# Side-chain edits in a nanobody against a bacterial synthase

A glutamate on a surface helix lay at the heart of the chosen site on bacterial 3-deoxy-7-phosphoheptulonate synthase, surrounded by other charged residues and a small hydrophobic patch. All structures and outcomes below came from computational prediction, and real binding may differ.

Target: MEKLLVDRKNGKDIIVKVGDIVIGREEKVIISGPCAVEDEKTVMSIAGSLKKLGVHMLRGGAFKPRTSPYSFQGLKFEGLKILKECGDEFNMPIVSEVMDARDLEEAYDYIDMIQIGSRNMYNYTLLKEVGKTKKPILLKRGMSATLNEWIYAAEYIMSEGNMNVVLCERGIRTFESYTRNTLDLNTVAVIKDKYRVPIIVDPSHATGFREYVKPMSLASIAAGADGLIIESHINPDNAISDARQTINVKEMKEIIDKVKQMNKIL

Starting nanobody: EVQLVESGGGLVQPGGSLRLSCVGSGRGFRLGISGWYRQAPGQEPEFLARISKKGFTRYADSVKGRFTISRDLAKSTVYLQMDYLKPEDTAVYYCNAFVEEEIEFAWGQGTQVTVSS

Predicted complex (target, then binder):
Amino acid sequence: MEKLLVDRKNGKDIIVKVGDIVIGREEKVIISGPCAVEDEKTVMSIAGSLKKLGVHMLRGGAFKPRTSPYSFQGLKFEGLKILKECGDEFNMPIVSEVMDARDLEEAYDYIDMIQIGSRNMYNYTLLKEVGKTKKPILLKRGMSATLNEWIYAAEYIMSEGNMNVVLCERGIRTFESYTRNTLDLNTVAVIKDKYRVPIIVDPSHATGFREYVKPMSLASIAAGADGLIIESHINPDNAISDARQTINVKEMKEIIDKVKQMNKIL
Amino acid sequence: EVQLVESGGGLVQPGGSLRLSCVGSGRGFRLGISGWYRQAPGQEPEFLARISKKGFTRYADSVKGRFTISRDLAKSTVYLQMDYLKPEDTAVYYCNAFVEEEIEFAWGQGTQVTVSS
């Protein structure tokens, strides 16, 4: 049986710092923002609204993995720069996806936390490259990945020297098709019990429907998640990407308020 | 009310330099994200440079290496140093700065820059 760096038996619980934000302690971290960085005005408006609600970190996609090569691919490096500028204004660290090791060097200075998306959980070249950095990593579970496969992806990063790994459960494909994915909250409990890295939950991609984001957010906190990452927008129906799963600012406030209440009794 | 006033424009020969200033004022105003744009007659406004609240800078490809944005937080002033000026740089130059209380950018009235022999 291999000795894994990620296993709780082999080390102290890991706390991941992203700027002034600390993931893995008792306070739950809320990450929110648009699916895609559309333009500076829109992202500034979203970020300003979210900061007023007490959101800790800003998210936005600049490199967009799409099924069709003809769909909106994101603003790429310009999008990362816009997101960074907006985050700086409100003192919100930013998290955004990097899909390719070749883009990492240029993207490195703009991103406070590097997201490895579900489609790249098995991209061992990219995992090794981010593992050679000191940047905090948000490692999303592959859509068909087992817990064991996901844990070994984290080990790929940690074995290169980067211990700043946060896991992100975001739903898996199952035989059920009513929602976009099936959120595996059992995994949240197992990771908190047996592994030393923090875990956050993405109910936006897990459900695919804005109506279910709030209940699954609260369930995730009850299951022991260290935080949430949620797609939000000032005008969700006008969002350039993922409008159906994107919640508005009022809904985000409801979730934040309920998480605070729950955290007092958990 | 927040007001931004640009200055430093004028006539300059090709290859020359100018330094634009943008002074912000208003009750409670503190300089955050700010930037420079330009507009030539009959054209769309063009983004030139941005400086974030923490000092991160971004430039349009058309001016990268020739223009430098900077600021003096104590004076609530944003600068644009323009070097190696070309006739195609002729335009009205505008600054803007974000007003956190309104979640909106304030704009200056502009300063004319003319690059001609």

Residues were numbered sequentially along each chain, without an antibody numbering scheme. Every edit was made in the nanobody, on the best design so far.

## 1. p.Phe56Leu

Predicted binding strength for the p.Phe56Leu variant was about level with the starting design. In CDR2, phenylalanine had rested against target Lys81, Lys84, Glu85 and Tyr110. Leucine kept only Lys84 and Tyr110, while binder Ile33 and Ile103 reached target Met44 and Lys52, respectively. A smaller hydrophobic group seemed adequate, but the edit was not kept.

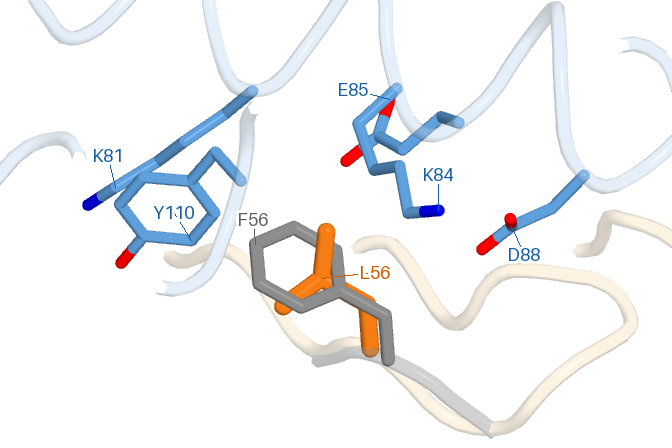
Binder p.Phe56Leu (old side chain gray, new orange) is shown with target Lys81, Lys84, Glu85 and Tyr110 (blue). Each close-up shows one of several predicted models, with close polar atoms joined by dashes; only those that persist from model to model count as bonds in the text.

## 2. p.Lys53His

The sequence containing p.Lys53His was predicted to bind far more loosely. This CDR2 lysine had lain against target Glu89 and hydrogen-bonded to its backbone. With histidine, shorter and mostly uncharged, the nanobody could not be placed reliably, so the cause remained uncertain.

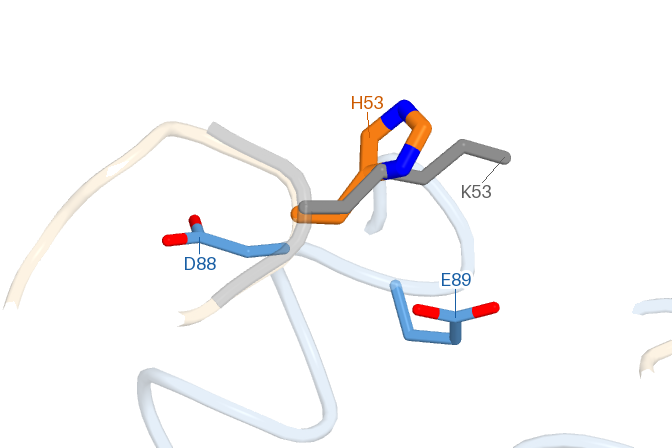
The p.Lys53His variant is overlaid on the earlier pose beside target Asp88 and Glu89.

## 3. p.Arg58Phe

Following p.Arg58Phe, the modelled complex was less stable. The CDR2 arginine had formed salt bridges with target Glu40, Glu78 and Glu85. Phenylalanine preserved the packing against Lys81 and Glu85 and added Tyr110, but an uncharged ring could not replace those bridges. Binder Arg50 gained a bridge to Glu85, apparently too little to compensate.

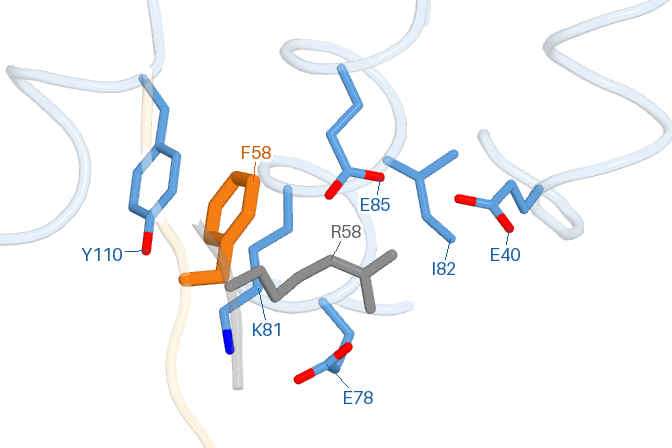
The p.Arg58Phe edit is shown with target Glu40, Glu78, Lys81, Glu85 and Tyr110.

## 4. p.Arg58Lys

Relative to the best design so far, p.Arg58Lys greatly weakened the predicted association. No trustworthy binding arrangement emerged, although the positive charge was conserved. Arginine's broad guanidinium group can engage several carboxylates at once, which lysine's compact amino group probably could not match.

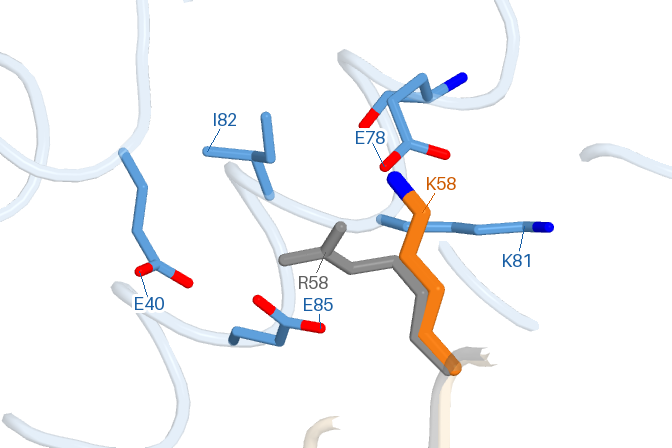
The p.Arg58Lys variant is overlaid on the earlier pose near target Glu40, Glu78 and Glu85.

## 5. p.Phe98Tyr

For this binder, p.Phe98Tyr was roughly neutral for predicted binding. Both rings at this CDR3 position covered target Met44, Glu89 and Phe90. The added hydroxyl found no hydrogen-bond partner on the target, and binder residues 56, 100 and 103 lost some packing. The starting design remained the reference.

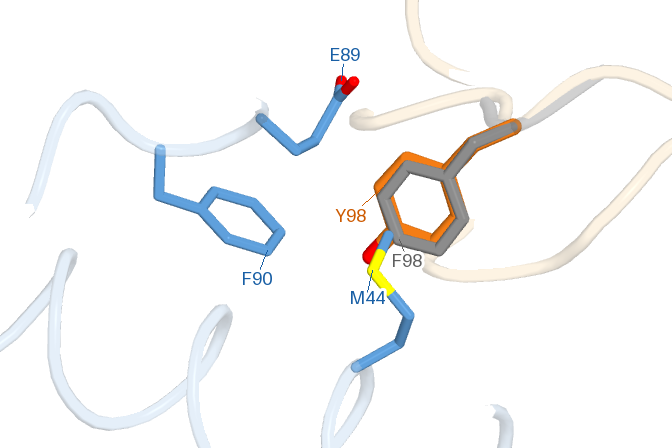
The p.Phe98Tyr edit is shown with target Met44, Glu89 and Phe90.

## 6. p.Ile103Leu

Computed binding strength for the p.Ile103Leu variant was higher than for the best design so far. This CDR3 residue stayed against target Gly48 but exchanged Ser45 for Phe90. Leucine branches farther from the backbone than isoleucine, which may have suited the shallow surface over the glycine. The edit was carried forward.

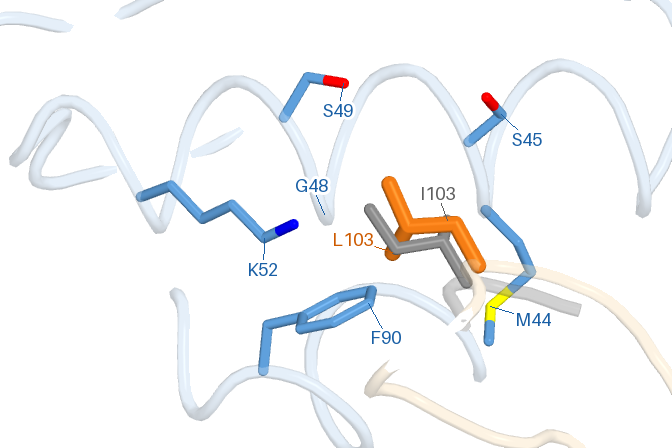
The p.Ile103Leu edit is shown with target Ser45, Gly48 and Phe90.

## 7. p.Phe56Trp

The sequence containing p.Phe56Trp was expected to bind more loosely. Despite its size, tryptophan touched only target Lys84, giving up Lys81, Glu85 and Tyr110. The indole presumably fitted poorly in a space that had accommodated either phenylalanine or leucine.

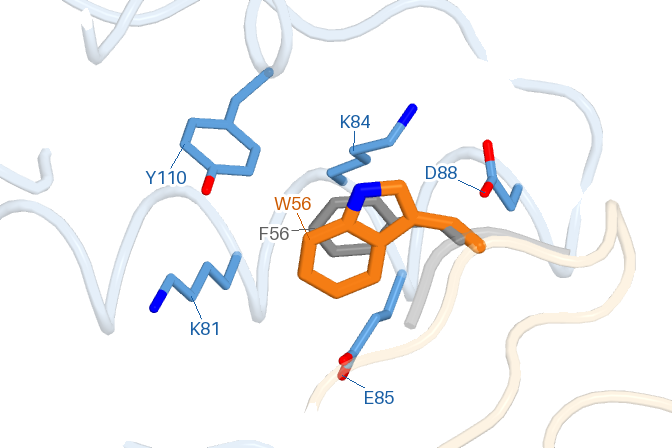
The p.Phe56Trp edit is shown with target Lys81, Lys84, Glu85 and Tyr110.

## 8. p.Arg50Gly

After p.Arg50Gly, the predicted complex was much less stable. This CDR2 arginine had made a salt bridge to target Glu40 and leaned on Glu85, whereas glycine kept no consistent contact. Lost charge pairing and packing offered a likely explanation, though added backbone flexibility might have contributed.

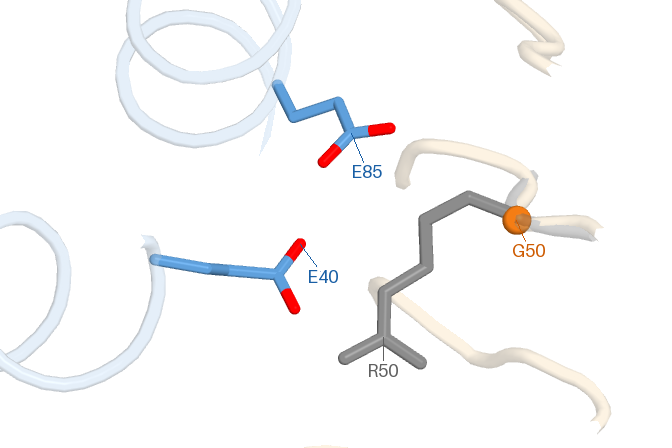
The p.Arg50Gly edit is shown with target Glu40 and Glu85.

## 9. p.Ile33Leu

Compared with the best design so far, p.Ile33Leu strengthened the modelled association. The CDR1 residue retained its packing on target Glu85 and its backbone hydrogen bond to Glu89, but traded packing on Glu89 for Met44, a more natural hydrophobic partner. Binder Lys64 also no longer sat near the like-charged target Lys81, while binder Leu103 left Phe90. The Met44 contact and the Lys64 shift had both appeared in variant 1 without a net gain, so leucine's particular shape may have mattered. This edit was retained alongside p.Ile103Leu.

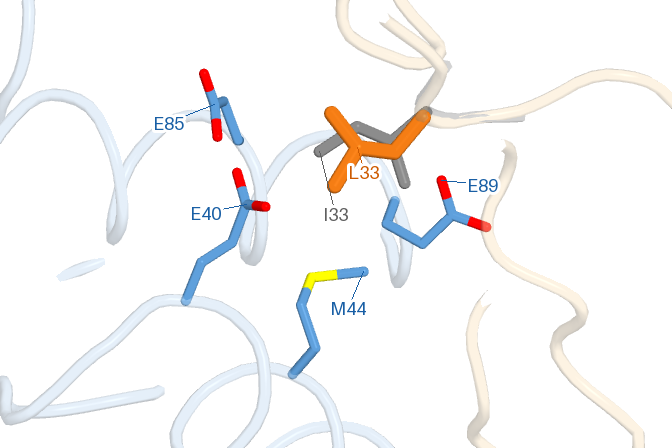
The p.Ile33Leu edit is shown with target Met44, Glu85 and Glu89.

## 10. p.Phe56Gln

In this binder, p.Phe56Gln severely hindered predicted binding, leaving no dependable model of the complex. Polar glutamine was probably a poor partner for the ring of target Tyr110 and the hydrocarbon stems of Lys81 and Lys84. Together with leucine and tryptophan, it suggested a need for a hydrophobic group of moderate size.

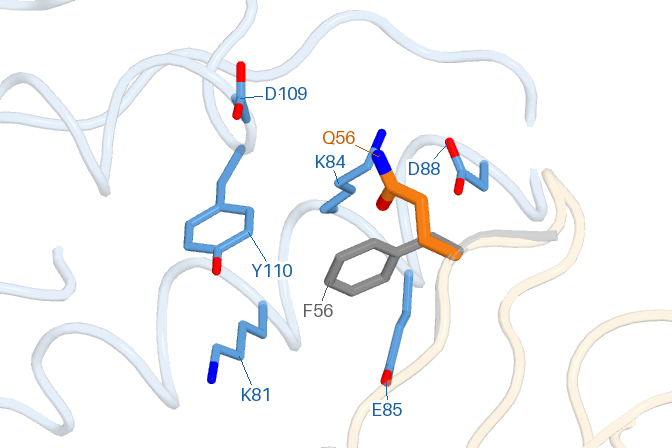
The p.Phe56Gln variant is overlaid on the earlier pose near target Lys81, Lys84, Glu85 and Tyr110.

## 11. p.Lys53His with Leu33 and Leu103

Predicted binding strength for the p.Lys53His variant was far lower than for the best design so far. Lysine had still packed against target Glu89, though without its earlier hydrogen bond, whereas histidine merely grazed Asp88 and Glu89. Binder Glu104 also lost a salt bridge to target Lys41, and binder Phe105 left Glu40. Lysine's reach and charge seemed to suit this acidic edge in both backgrounds.

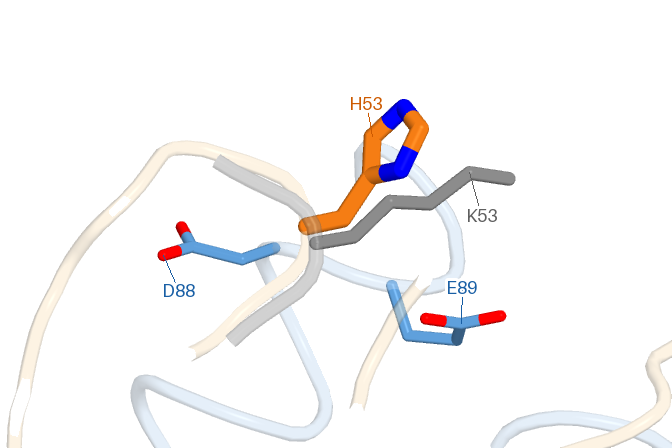
The p.Lys53His edit is shown with target Asp88 and Glu89.

## 12. p.Leu33Lys

The sequence containing p.Leu33Lys bound far more loosely in the prediction. Lysine preserved leucine's contacts with target Met44, Glu85 and Glu89 and added salt bridges to Glu40 and Glu85, so the contacts alone did not explain the result. Burying a charge may have been costly, especially where binder Arg50 and Arg58 already served those glutamates.

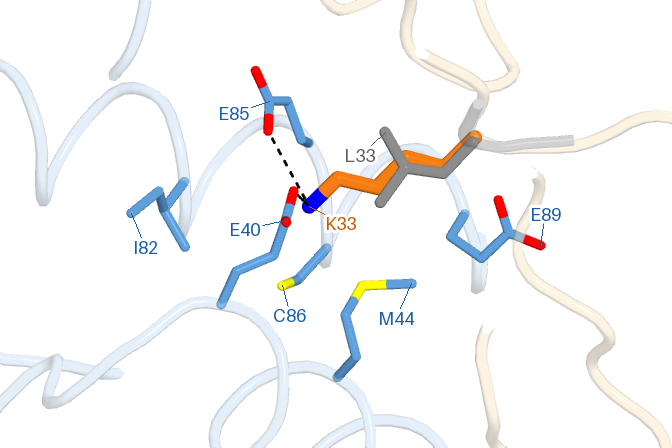
The p.Leu33Lys edit is shown with target Glu40, Met44, Glu85 and Glu89.

## 13. p.Lys54Tyr

Following p.Lys54Tyr, the computed complex was far less stable. The CDR2 lysine had lain along target Asp88 and hydrogen-bonded to Asn91 in the adjoining loop. The variant had no well-defined position on the target, but a rigid, neutral ring was plausibly ill-suited to this polar rim.

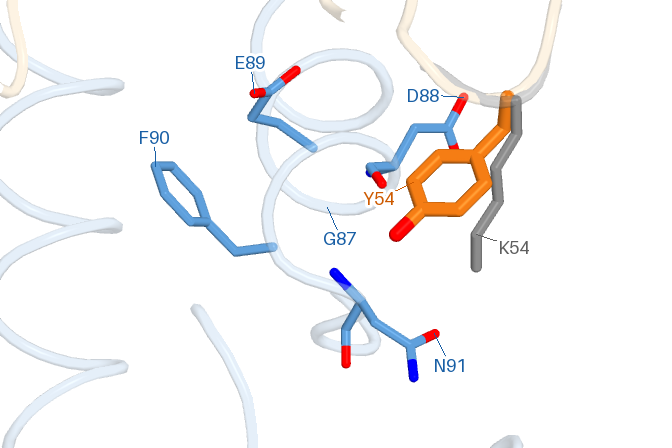
The p.Lys54Tyr variant is overlaid on the earlier pose near target Asp88 and Asn91.

## 14. p.Arg58Glu

Relative to the best design so far, p.Arg58Glu sharply weakened the expected association. Glutamate gained a salt bridge to target Lys81 and a hydrogen bond to Tyr110, but forfeited the bridges to Glu40, Glu78 and Glu85. Bringing negative charge toward this acidic cluster probably compounded the loss.

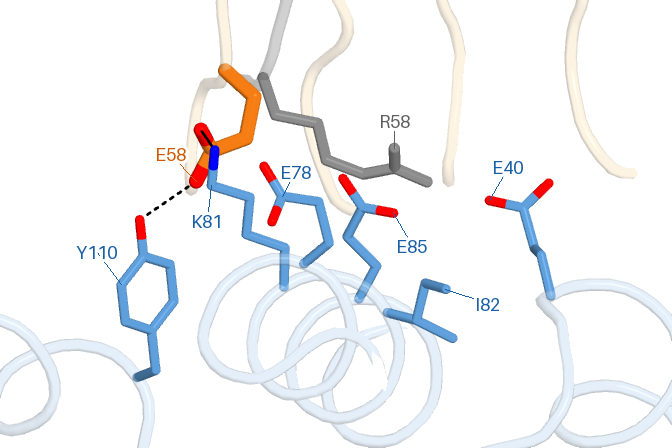
The p.Arg58Glu edit is shown with target Glu40, Glu78, Lys81, Glu85 and Tyr110.

## The final design and what the target favored

The best design overall combined p.Ile33Leu and p.Ile103Leu. It was predicted to bind far better than the starting nanobody, through a confidently modelled interface.

Final nanobody: EVQLVESGGGLVQPGGSLRLSCVGSGRGFRLGLSGWYRQAPGQEPEFLARISKKGFTRYADSVKGRFTISRDLAKSTVYLQMDYLKPEDTAVYYCNAFVEEELEFAWGQGTQVTVSS

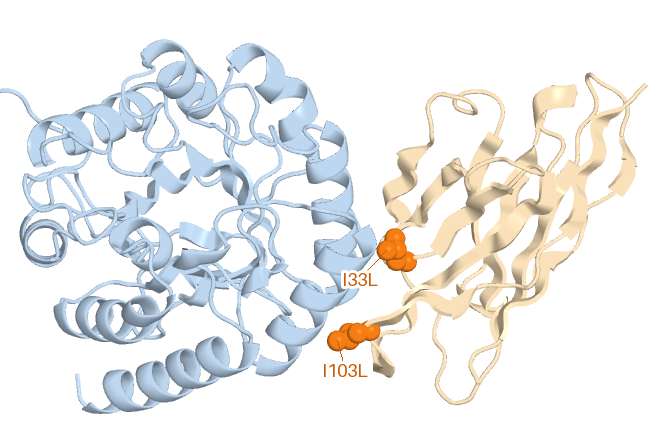
The final complex shows the target in pale blue, the binder in pale orange and the changed side chains as orange spheres.

The predictions favored arginines at binder positions 50 and 58, facing the target's cluster of Glu40, Glu78 and Glu85, and lysines at 53 and 54, along the rim from Asp88 to Asn91. Hydrophobic side chains suited the remaining sites tested: leucine at 33 against Met44, leucine at 103 over Gly48, phenylalanine or tyrosine at 98 against Met44 and Phe90, and phenylalanine or leucine at 56 beside Lys84 and Tyr110.

They argued against stripping away the side chain at 50, replacing Arg58 even with lysine, exchanging the rim lysines for rings, and placing an oversized or polar group at 56. Acidic as the site was, they also disfavored lysine at 33, where extra salt bridges did not make up for the loss of a well-fitted leucine.